Q: What surface does this antibody Fv cover on its target, a DNA breaking-rejoining protein from Massilia?

Target: MHATIMIGLAAVTAQAIAQPVAAQEQTKETAIALPGEGRSVSFEGAIRGYGAADYVFRAPAGRALRVELETASKSTYFNIIQDGKDEALFVGSLGGNLFDAALPEQGTYRVKVYQMRNAARKGATAHYELRVR

Starting binder: VH: EVQLQESGPSLVKPSQTLSLTCSVTGDSITNGKWSWIRKFPGNKLEYMGYIWGEGKAKYHPSLKSRISITRDTSKNQHYLQLSSVTTEDTATYYCANSRGDYWGEGTLVTVSA VL: DIVLTQSPATLSVTPGDSVSLSCRASQSVTDYLHWYQQKSHESPRLLIKYADTLESGIPSRFSGSGSGTDFTLSINSVETEDFGMYFCQQSEDRLYTFGGGTKLEIK

A model of the two together, with the target as the first chain:
């Protein structure tokens, strides 16, 4: 999910202006369906600051999943998180911007696109393309 | 409406550097990716490379030693430079957004002694 | 590089005929295959994205199919404005490649 950006459009939310650091940062969640065999899906977006984009889907155990992130930002990654688990299935800051493996369990998964803390603290904007198959 | 327009010389001598400008109106070049493509005599299209609005570029391997793509966000322009040209670089050069739904009109560049 | 091979090189038809143009990839591109039309003295025009998704403003007589390595562009009842060059393009590799083109011409 792309983080919802309320920059320059503050006329919509007075409370967001009163709490700019916390109120201006949002995680945008997008429910998706994984593509069928031989197909792919792409999402283009941008995140700003501590904002994130979550792409949420259900999958059966053993589903082959390939997730790839392209970005000009050296500080933008994705994690894969299964709902109900304490640890991420994949941590992009450690593993890079490609995940290509079978999913271990049936469940709800999210791909979270985010910026590392130093870039996020500076309010950086990162554009990206996320491919999921 | 997004519009792209190529500009630059129509004639370049062998061994020189070809330099072209793509001017974009109707959108900011900071959004997404922007491409250069050329069409040779005989209707062959070649993708040359692209640049992210943030300035990072990627190039087709066959051109990597001779190509540079850059941009100037204050002018809303991106640029192609192709060094050490030969007559084989004679083509119509296009700029486009990388999605491919907006193209410039194209500019013919002839490389001749 | 992913090589795209288009066939036939030239297709001569009468307006009203229905035609199919082939694009074959040297390796799988999943559905990251797109179709362009280019008429004389014009820039390329995007017709189909992702194998089968018709772009806004493109007549419904155009359609696309395929995935993996074999793709088809179909034109149902060719009209006089349809004559020109047709190119496929893959984006599985972000350094795109184009097919060699099919010329659709009046018989």
């Amino acid at each position: 999910m792309h983080a919802t950006i309320m920059i320059g459009l503050a006329a919509v939310t007075a409370q967001a202006i009163a709490q700019p650091v916390a109120a201006q940062e949002q995680t945008k969640e997008t429910a998706i369906a994984l593509p069928g065999e031989g197909r792919s899906v792409s999402f283009e977006g941008a995140i700003r600051g501590y904002g994130a984009a979550d792409y949420v889907f259900r999958a059966p155990a053993g589903r082959a999943l390939r997730v790839e992130l392209e970005t000009a930002s050296k500080s933008t990654y994705f994690n894969i998180i299964q709902d109900g688990k304490d640890e991420a299935l994949f941590v992009g800051s450690l593993g890079g911007n490609l995940f290509d493996a079978a999913l271990p369990e049936q469940g709800t998964y999210r791909v979270k696109v985010y910026q590392m803390r130093n870039a996020a603290r500076k309010g950086a904007t990162a554009h990206y393309e996320l491919r999921v198959r | 409406e997004v519009q792209l327009q190529e500009s630059g010389p129509s004639l370049v001598k062998p061994s020189q550097t070809l330099s072209l400008t793509c001017s974009v109106t109707g959108d900011s070049i900071t959004n997404g990716k922007w491409s250069w493509i050329r069409k040779f005599p005989g209707n062959k299209l070649e993708y040359m490379g692209y640049i992210w609005g943030e300035g990072k570029a990627k190039y087709h391997p066959s051109l990597k030693s001779r190509i540079s793509i850059t941009r100037d966000t204050s002018k809303n322009q991106h640029y192609l430079q192709l060094s050490s040209v030969t007559t084989e670089d004679t083509a119509t050069y296009y700029c486009a957004n990388s999605r491919g739904d907006y193209w410039g009109e194209g500019t013919l560049v002839t490389v001749s002694a | 590089d992913i090589v795209l091979t288009q066939s036939p090189a030239t297709l001569s038809v009468t307006p009203g005929d229905s035609v199919s143009l082939s694009c074959r990839a040297s390796q799988s591109v999943t559905d990251y295959l797109h179709w362009y039309q280019q008429k004389s003295h014009e820039s390329p025009r995007l017709l189909i994205k992702y194998a089968d998704t018709l772009e806004s403003g493109i007549p419904s007589r155009f359609s696309g199919s395929g995935s993996g390595t074999d793709f088809t562009l179909s034109i149902n009842s060719v009209e006089t404005e349809d004559f020109g060059m047709y190119f496929c393009q893959q984006s599985e590799d972000r350094l795109y490649t184009f097919g060699g083109g099919t010329k659709l011409e009046i018989k």

A: It covers strands and loops with an acidic patch (Glu68, Glu70, Glu129), arginines (Arg39, Arg131, Arg133), and a stretch around Ala72 and His127. Binder residues are labelled heavy or light and numbered sequentially along each chain; the others are the target's. All structures and binding effects here are a model's plausible estimates, not measurements.

Q: Do heavy Lys56→Ser, heavy Arg99→Lys and light Thr30→Val make the binder stick better?

A: Yes, predicted binding improves, and this candidate becomes the running best. Heavy Lys99 forms a salt bridge with Glu44, which the arginine only grazed. Light Val30 trades a hydrogen bond to Ser40 for packing on Gly38 and Arg39, still touching Arg133. Heavy Ser56 rests on Ala72 as lysine did. No mutation can be credited alone.

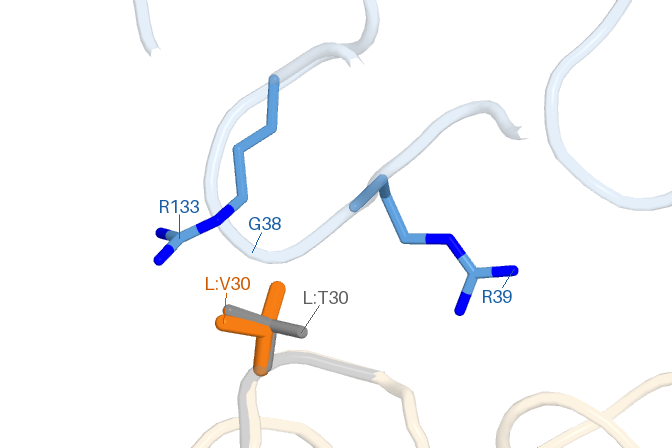
Light Thr30→Val by Gly38, Arg39 and Arg133, overlaid on the new pose, with the old side chain gray, the new orange and the target blue. Dashes in these pictures mark polar contacts in a single prediction; the text counts only contacts that most of the models share.

Q: My colleague thinks light Glu92→Pro binds more poorly than the running best. Is that true?

A: Yes, far more poorly in the prediction, with no reliable pose. The backbone of light Glu92 hydrogen-bonds to Arg131. Proline restricts backbone shape and lacks an amide hydrogen, so it may disrupt that arrangement.

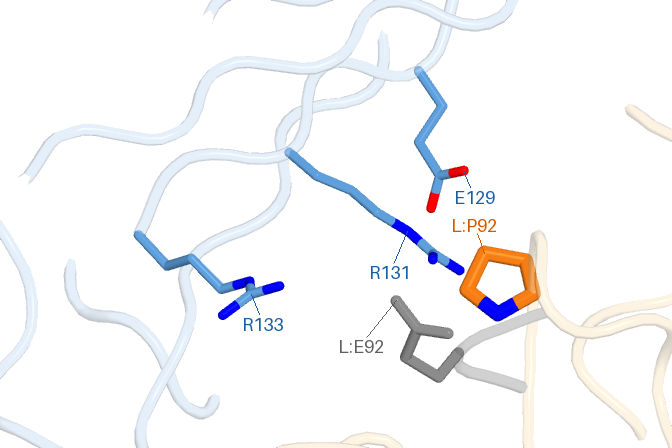
Light Glu92→Pro near Glu129, Arg131 and Arg133, overlaid on the earlier pose.

Q: Weaker or stronger: light Asp31→Asn, Tyr50→Trp and Asp52→Pro?

A: Weaker, as modelled. Both aspartates lose their salt bridges to Arg39. Light Asn31 keeps only a hydrogen bond to the Ser40 backbone, while light Trp50 and Pro52 make no lasting contact. Leaving Arg39 without close partners probably hurts.

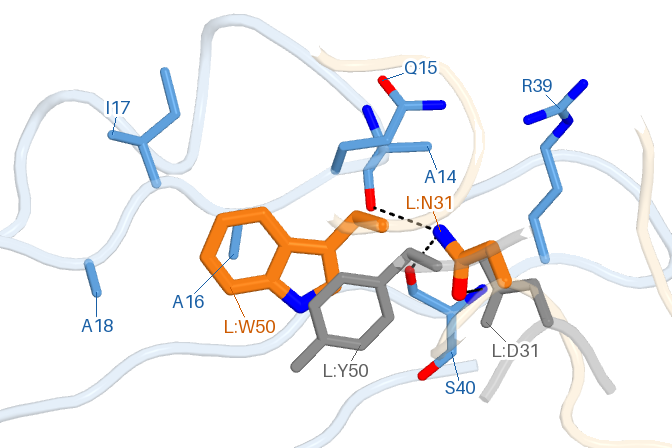
Light Asp31→Asn and Tyr50→Trp, with Arg39, Ser40 and Ala14 through Ala18.

Q: Do heavy Lys99→Arg, light Asp31→Tyr and light Ala51→Gln tighten binding?

A: No, predicted binding is much worse. The mutations replace the partner of Glu44, remove the charge that light Asp31 offers Arg39, and enlarge light position 51 beside that arginine. With no dependable pose, the cause stays uncertain.

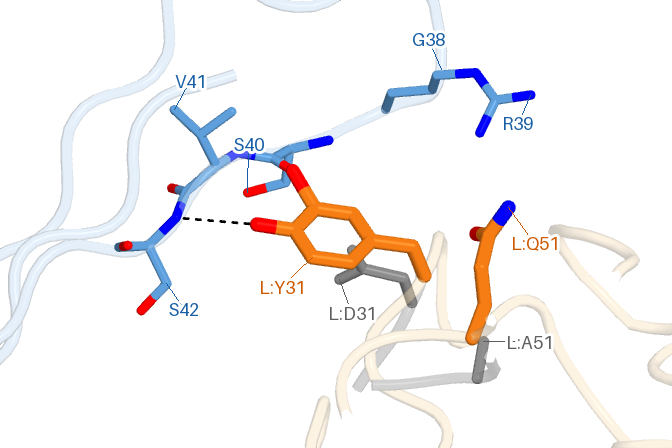
Light Asp31→Tyr and Ala51→Gln beside Gly38 through Ser42.

Q: Is my colleague right to expect poorer binding from heavy Ser56→Lys?

A: No, it is predicted to bind more strongly, and the restored lysine is carried forward. Both side chains pack on Ala72, and light Tyr32 loses a hydrogen bond to Ser40, so the contacts do not explain the gain. It does suggest that the first candidate improved despite its serine.

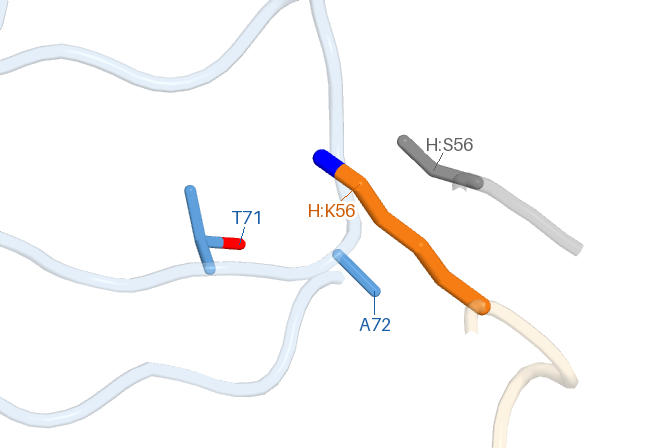
Heavy Ser56→Lys beside Thr71 and Ala72.

Q: Weaker or stronger: heavy Asp27→Asn, light Val30→Leu and light Asp52→His?

A: Much weaker, by prediction. Light Leu30 keeps Arg133 but loses Gly38 and Arg39. Light His52 packs on Arg39 without the old salt bridge, and the unchanged light Asp31 loses its bridge too, which suggests a loosened hold on this loop. Heavy position 27 has no steady contact either way.

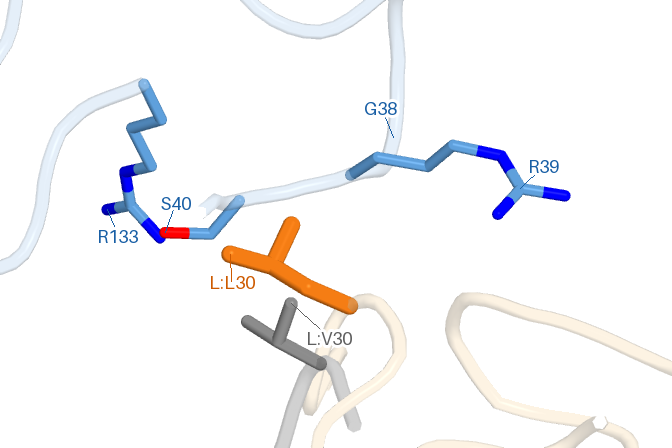
Light Val30→Leu with Gly38, Arg39, Ser40 and Arg133.

Q: Does the binder hold better with light Val30→Gly, Asp31→Asn and Asp52→Ser?

A: No, computed binding is worse. Glycine gives up the valine's packing, both salt bridges to Arg39 vanish, and the pose shifts. Light Tyr32 gains hydrogen bonds to Ser40 and Ser42, and light Glu92 pairs with Arg133, but these apparently fail to compensate.

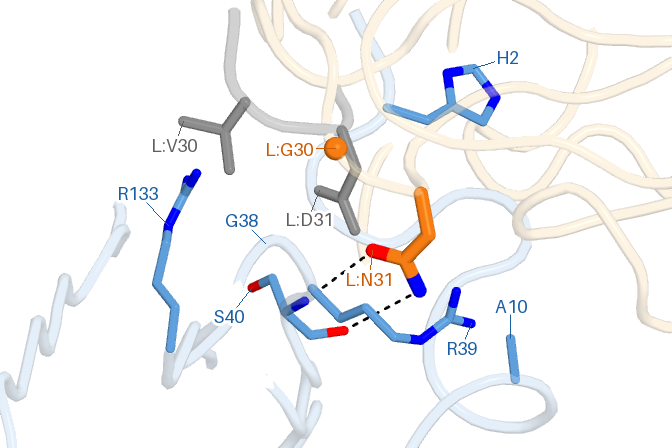
Light Asp31→Asn and Val30→Gly with Gly38, Arg39, Ser40 and Arg133.

Q: My colleague expects heavy Glu54→Leu, heavy Lys56→Pro and light Arg94→Glu to weaken binding. Do they?

A: Yes, greatly in the model, which finds no convincing pose. Leucine cannot reproduce the hydrogen bonds from heavy Glu54 to His127, and proline may distort the loop over Ala72. Light Arg94 bridges Glu68, Glu70 and Glu129, so a glutamate there would probably be repelled.

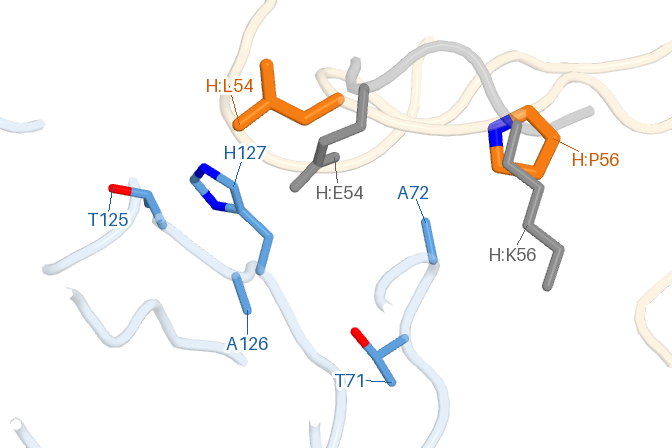
Heavy Glu54→Leu and Lys56→Pro near Thr71, Ala72 and His127.

Q: Weaker or stronger: heavy Trp52→Gln, light Asp31→Glu and light Asp52→Tyr?

A: Far weaker, as predicted, with no settled pose. Heavy Trp52 lies across Glu70, Thr71, Ala72, His127 and Tyr128, a surface glutamine is unlikely to cover. Both aspartates facing Arg39 change as well, so the blame cannot be apportioned.

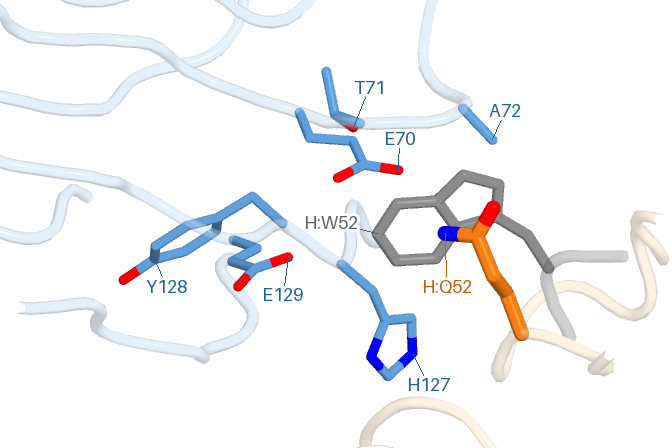
Heavy Trp52→Gln with Glu70 through Ala72 and His127 through Glu129.

Q: Do heavy Lys99→Asn, light Ala51→Glu and light Asp52→Gly improve binding?

A: No, modelled binding falls. The salt bridge to Arg39 moves from light position 52 to Glu51, and light Gly52 makes no steady contact. Heavy Lys99 only brushes Glu44 in the running best, as does the asparagine. A nearby acid does not seem to guarantee an equivalent fit.

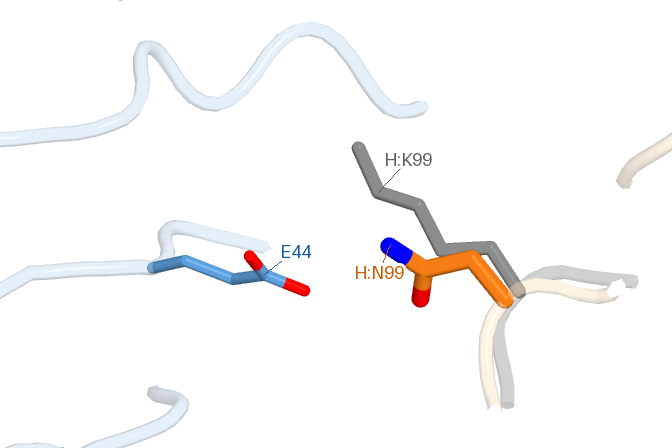
Heavy Lys99→Asn near Glu44.

Q: Do light Tyr50→Thr, Asp52→Ile and Ser91→Leu bind more poorly, as my colleague thinks?

A: No, predicted binding is stronger, and all three enter the running best. Light Thr50 makes a backbone hydrogen bond to Arg39, which tyrosine only skimmed. Light Ile52 replaces a salt bridge with packing, plausibly along the arginine's hydrocarbon stem, while light Asp31 still supplies the charge. Light Leu91 keeps the backbone bond to Arg131. The acid at light position 52 is therefore dispensable in this combination.

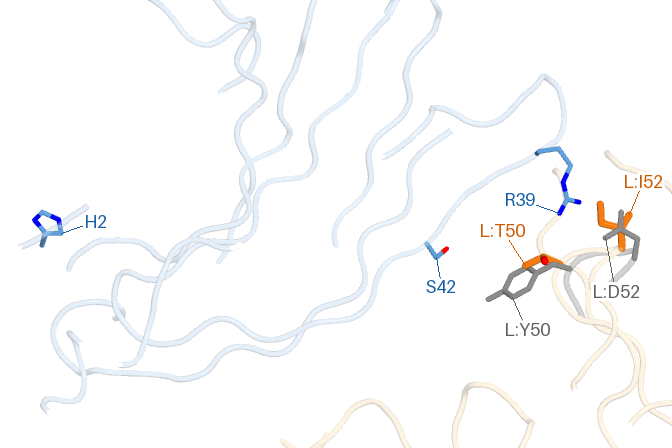
Light Tyr50→Thr and Asp52→Ile with His2, Arg39 and Ser42.

Q: Weaker or stronger: light Val30→Lys, Tyr32→Asp and Arg94→Lys?

A: Much weaker, as computed. Light Lys30 puts positive charge near Arg66 and Arg133. Light Lys94 bridges only Glu68, whereas arginine's broad tip reached three glutamates. Light Asp32 swaps packing on Ser40 and Arg131 for salt bridges to Arg131 and Arg133, and light Glu92 loses its backbone bond to Arg131. The new bridges seem unable to offset the losses.

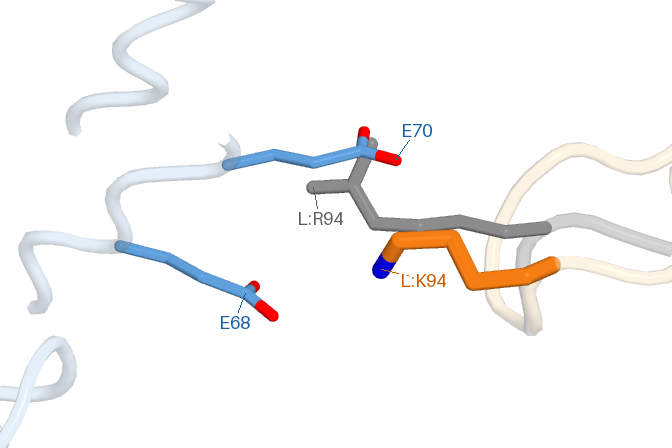
Light Arg94→Lys with Glu68 and Glu70, overlaid on the new pose.

Q: Do heavy Tyr50→His, light Asp31→Tyr and light Glu92→Pro give a better grip?

A: No, predicted binding drops sharply, and no trustworthy pose emerges. The original residues bond to Glu70, to Arg39 and Ser40, and to Arg131, respectively. The proline was very damaging alone, so this says little about the other two.

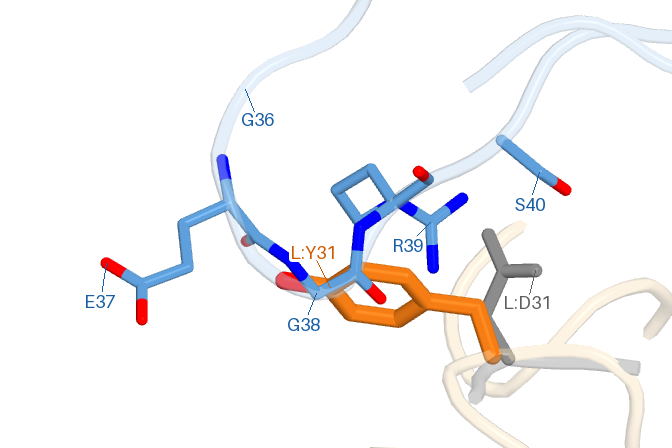
Light Asp31→Tyr beside Gly36 through Ser40, overlaid on the earlier pose.

Q: My colleague predicts poorer binding with heavy Lys33→Asn, light Val30→Asp and light Leu91→Glu. Is that so?

A: Yes, far poorer in the model, which cannot place the binder with confidence. Neutral asparagine cannot replace the salt bridges from heavy Lys33 to Glu70 and Glu129. The new acids replace hydrophobic residues at Gly38, Arg133 and Arg131, and may add to the damage.

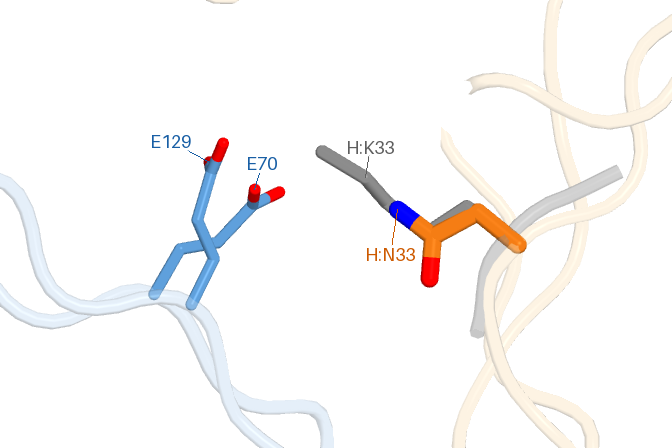
Heavy Lys33→Asn with Glu70 and Glu129, overlaid on the earlier pose.

Q: Weaker or stronger: heavy Tyr50→Ile?

A: Far weaker, by prediction. The tyrosine packs on Glu70 and hydrogen-bonds to it; isoleucine, shorter and without a hydroxyl, does neither. Heavy Thr30 also loses its backbone bond to His127. Light Glu92 gains salt bridges to Arg131 and Arg133, apparently to little benefit.

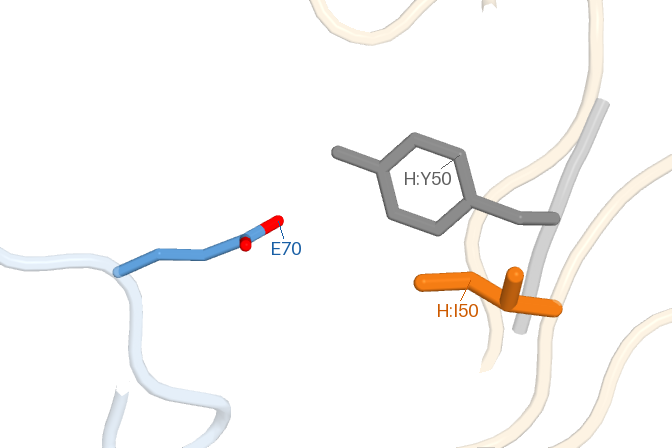
Heavy Tyr50→Ile beside Glu70.

Q: Which design comes out best overall?

A: The one carrying heavy Arg99→Lys and light Thr30→Val, Tyr50→Thr, Asp52→Ile and Ser91→Leu. It is predicted to bind far better than the start, with a confidently modelled interface.

Final binder: VH: EVQLQESGPSLVKPSQTLSLTCSVTGDSITNGKWSWIRKFPGNKLEYMGYIWGEGKAKYHPSLKSRISITRDTSKNQHYLQLSSVTTEDTATYYCANSKGDYWGEGTLVTVSA VL: DIVLTQSPATLSVTPGDSVSLSCRASQSVVDYLHWYQQKSHESPRLLIKTAITLESGIPSRFSGSGSGTDFTLSINSVETEDFGMYFCQQLEDRLYTFGGGTKLEIK

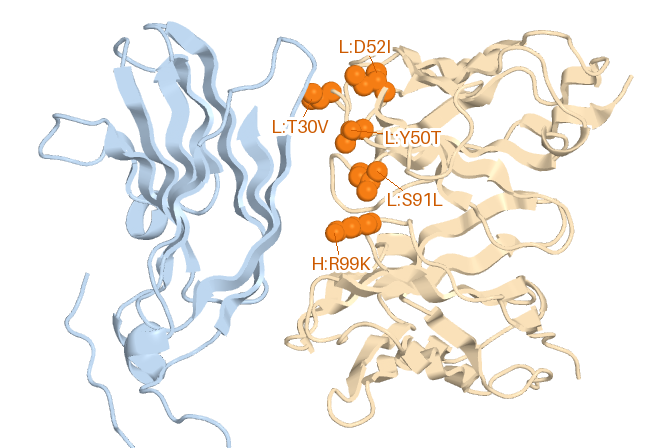
The final complex, target pale blue and binder pale orange, with side chains that differ from the start as orange spheres.

Q: What does this target want from a binder?

A: The predictions favor positive charge from heavy Lys33 and light Arg94 at the acidic patch, with the ring and hydroxyl of heavy Tyr50 on Glu70. Nearby, they favor the broad ring of heavy Trp52, hydrogen bonds from heavy Glu54 to His127, and lysines at heavy positions 56 and 99, by Ala72 and Glu44.

Around Arg39 and Ser40, they favor the acid of light Asp31 with compact, branched neighbours: light Val30, Thr50 and Ile52. At Arg131, they favor packing by light Tyr32 and backbone bonds from light Leu91 and Glu92.

They argue most directly against proline at light position 92, isoleucine at heavy position 50 and serine at heavy position 56. The other preferences rest on contacts and grouped mutations, which also caution against stripping Arg39 of acidic partners, placing like charges together, or trading packing away simply to add salt bridges.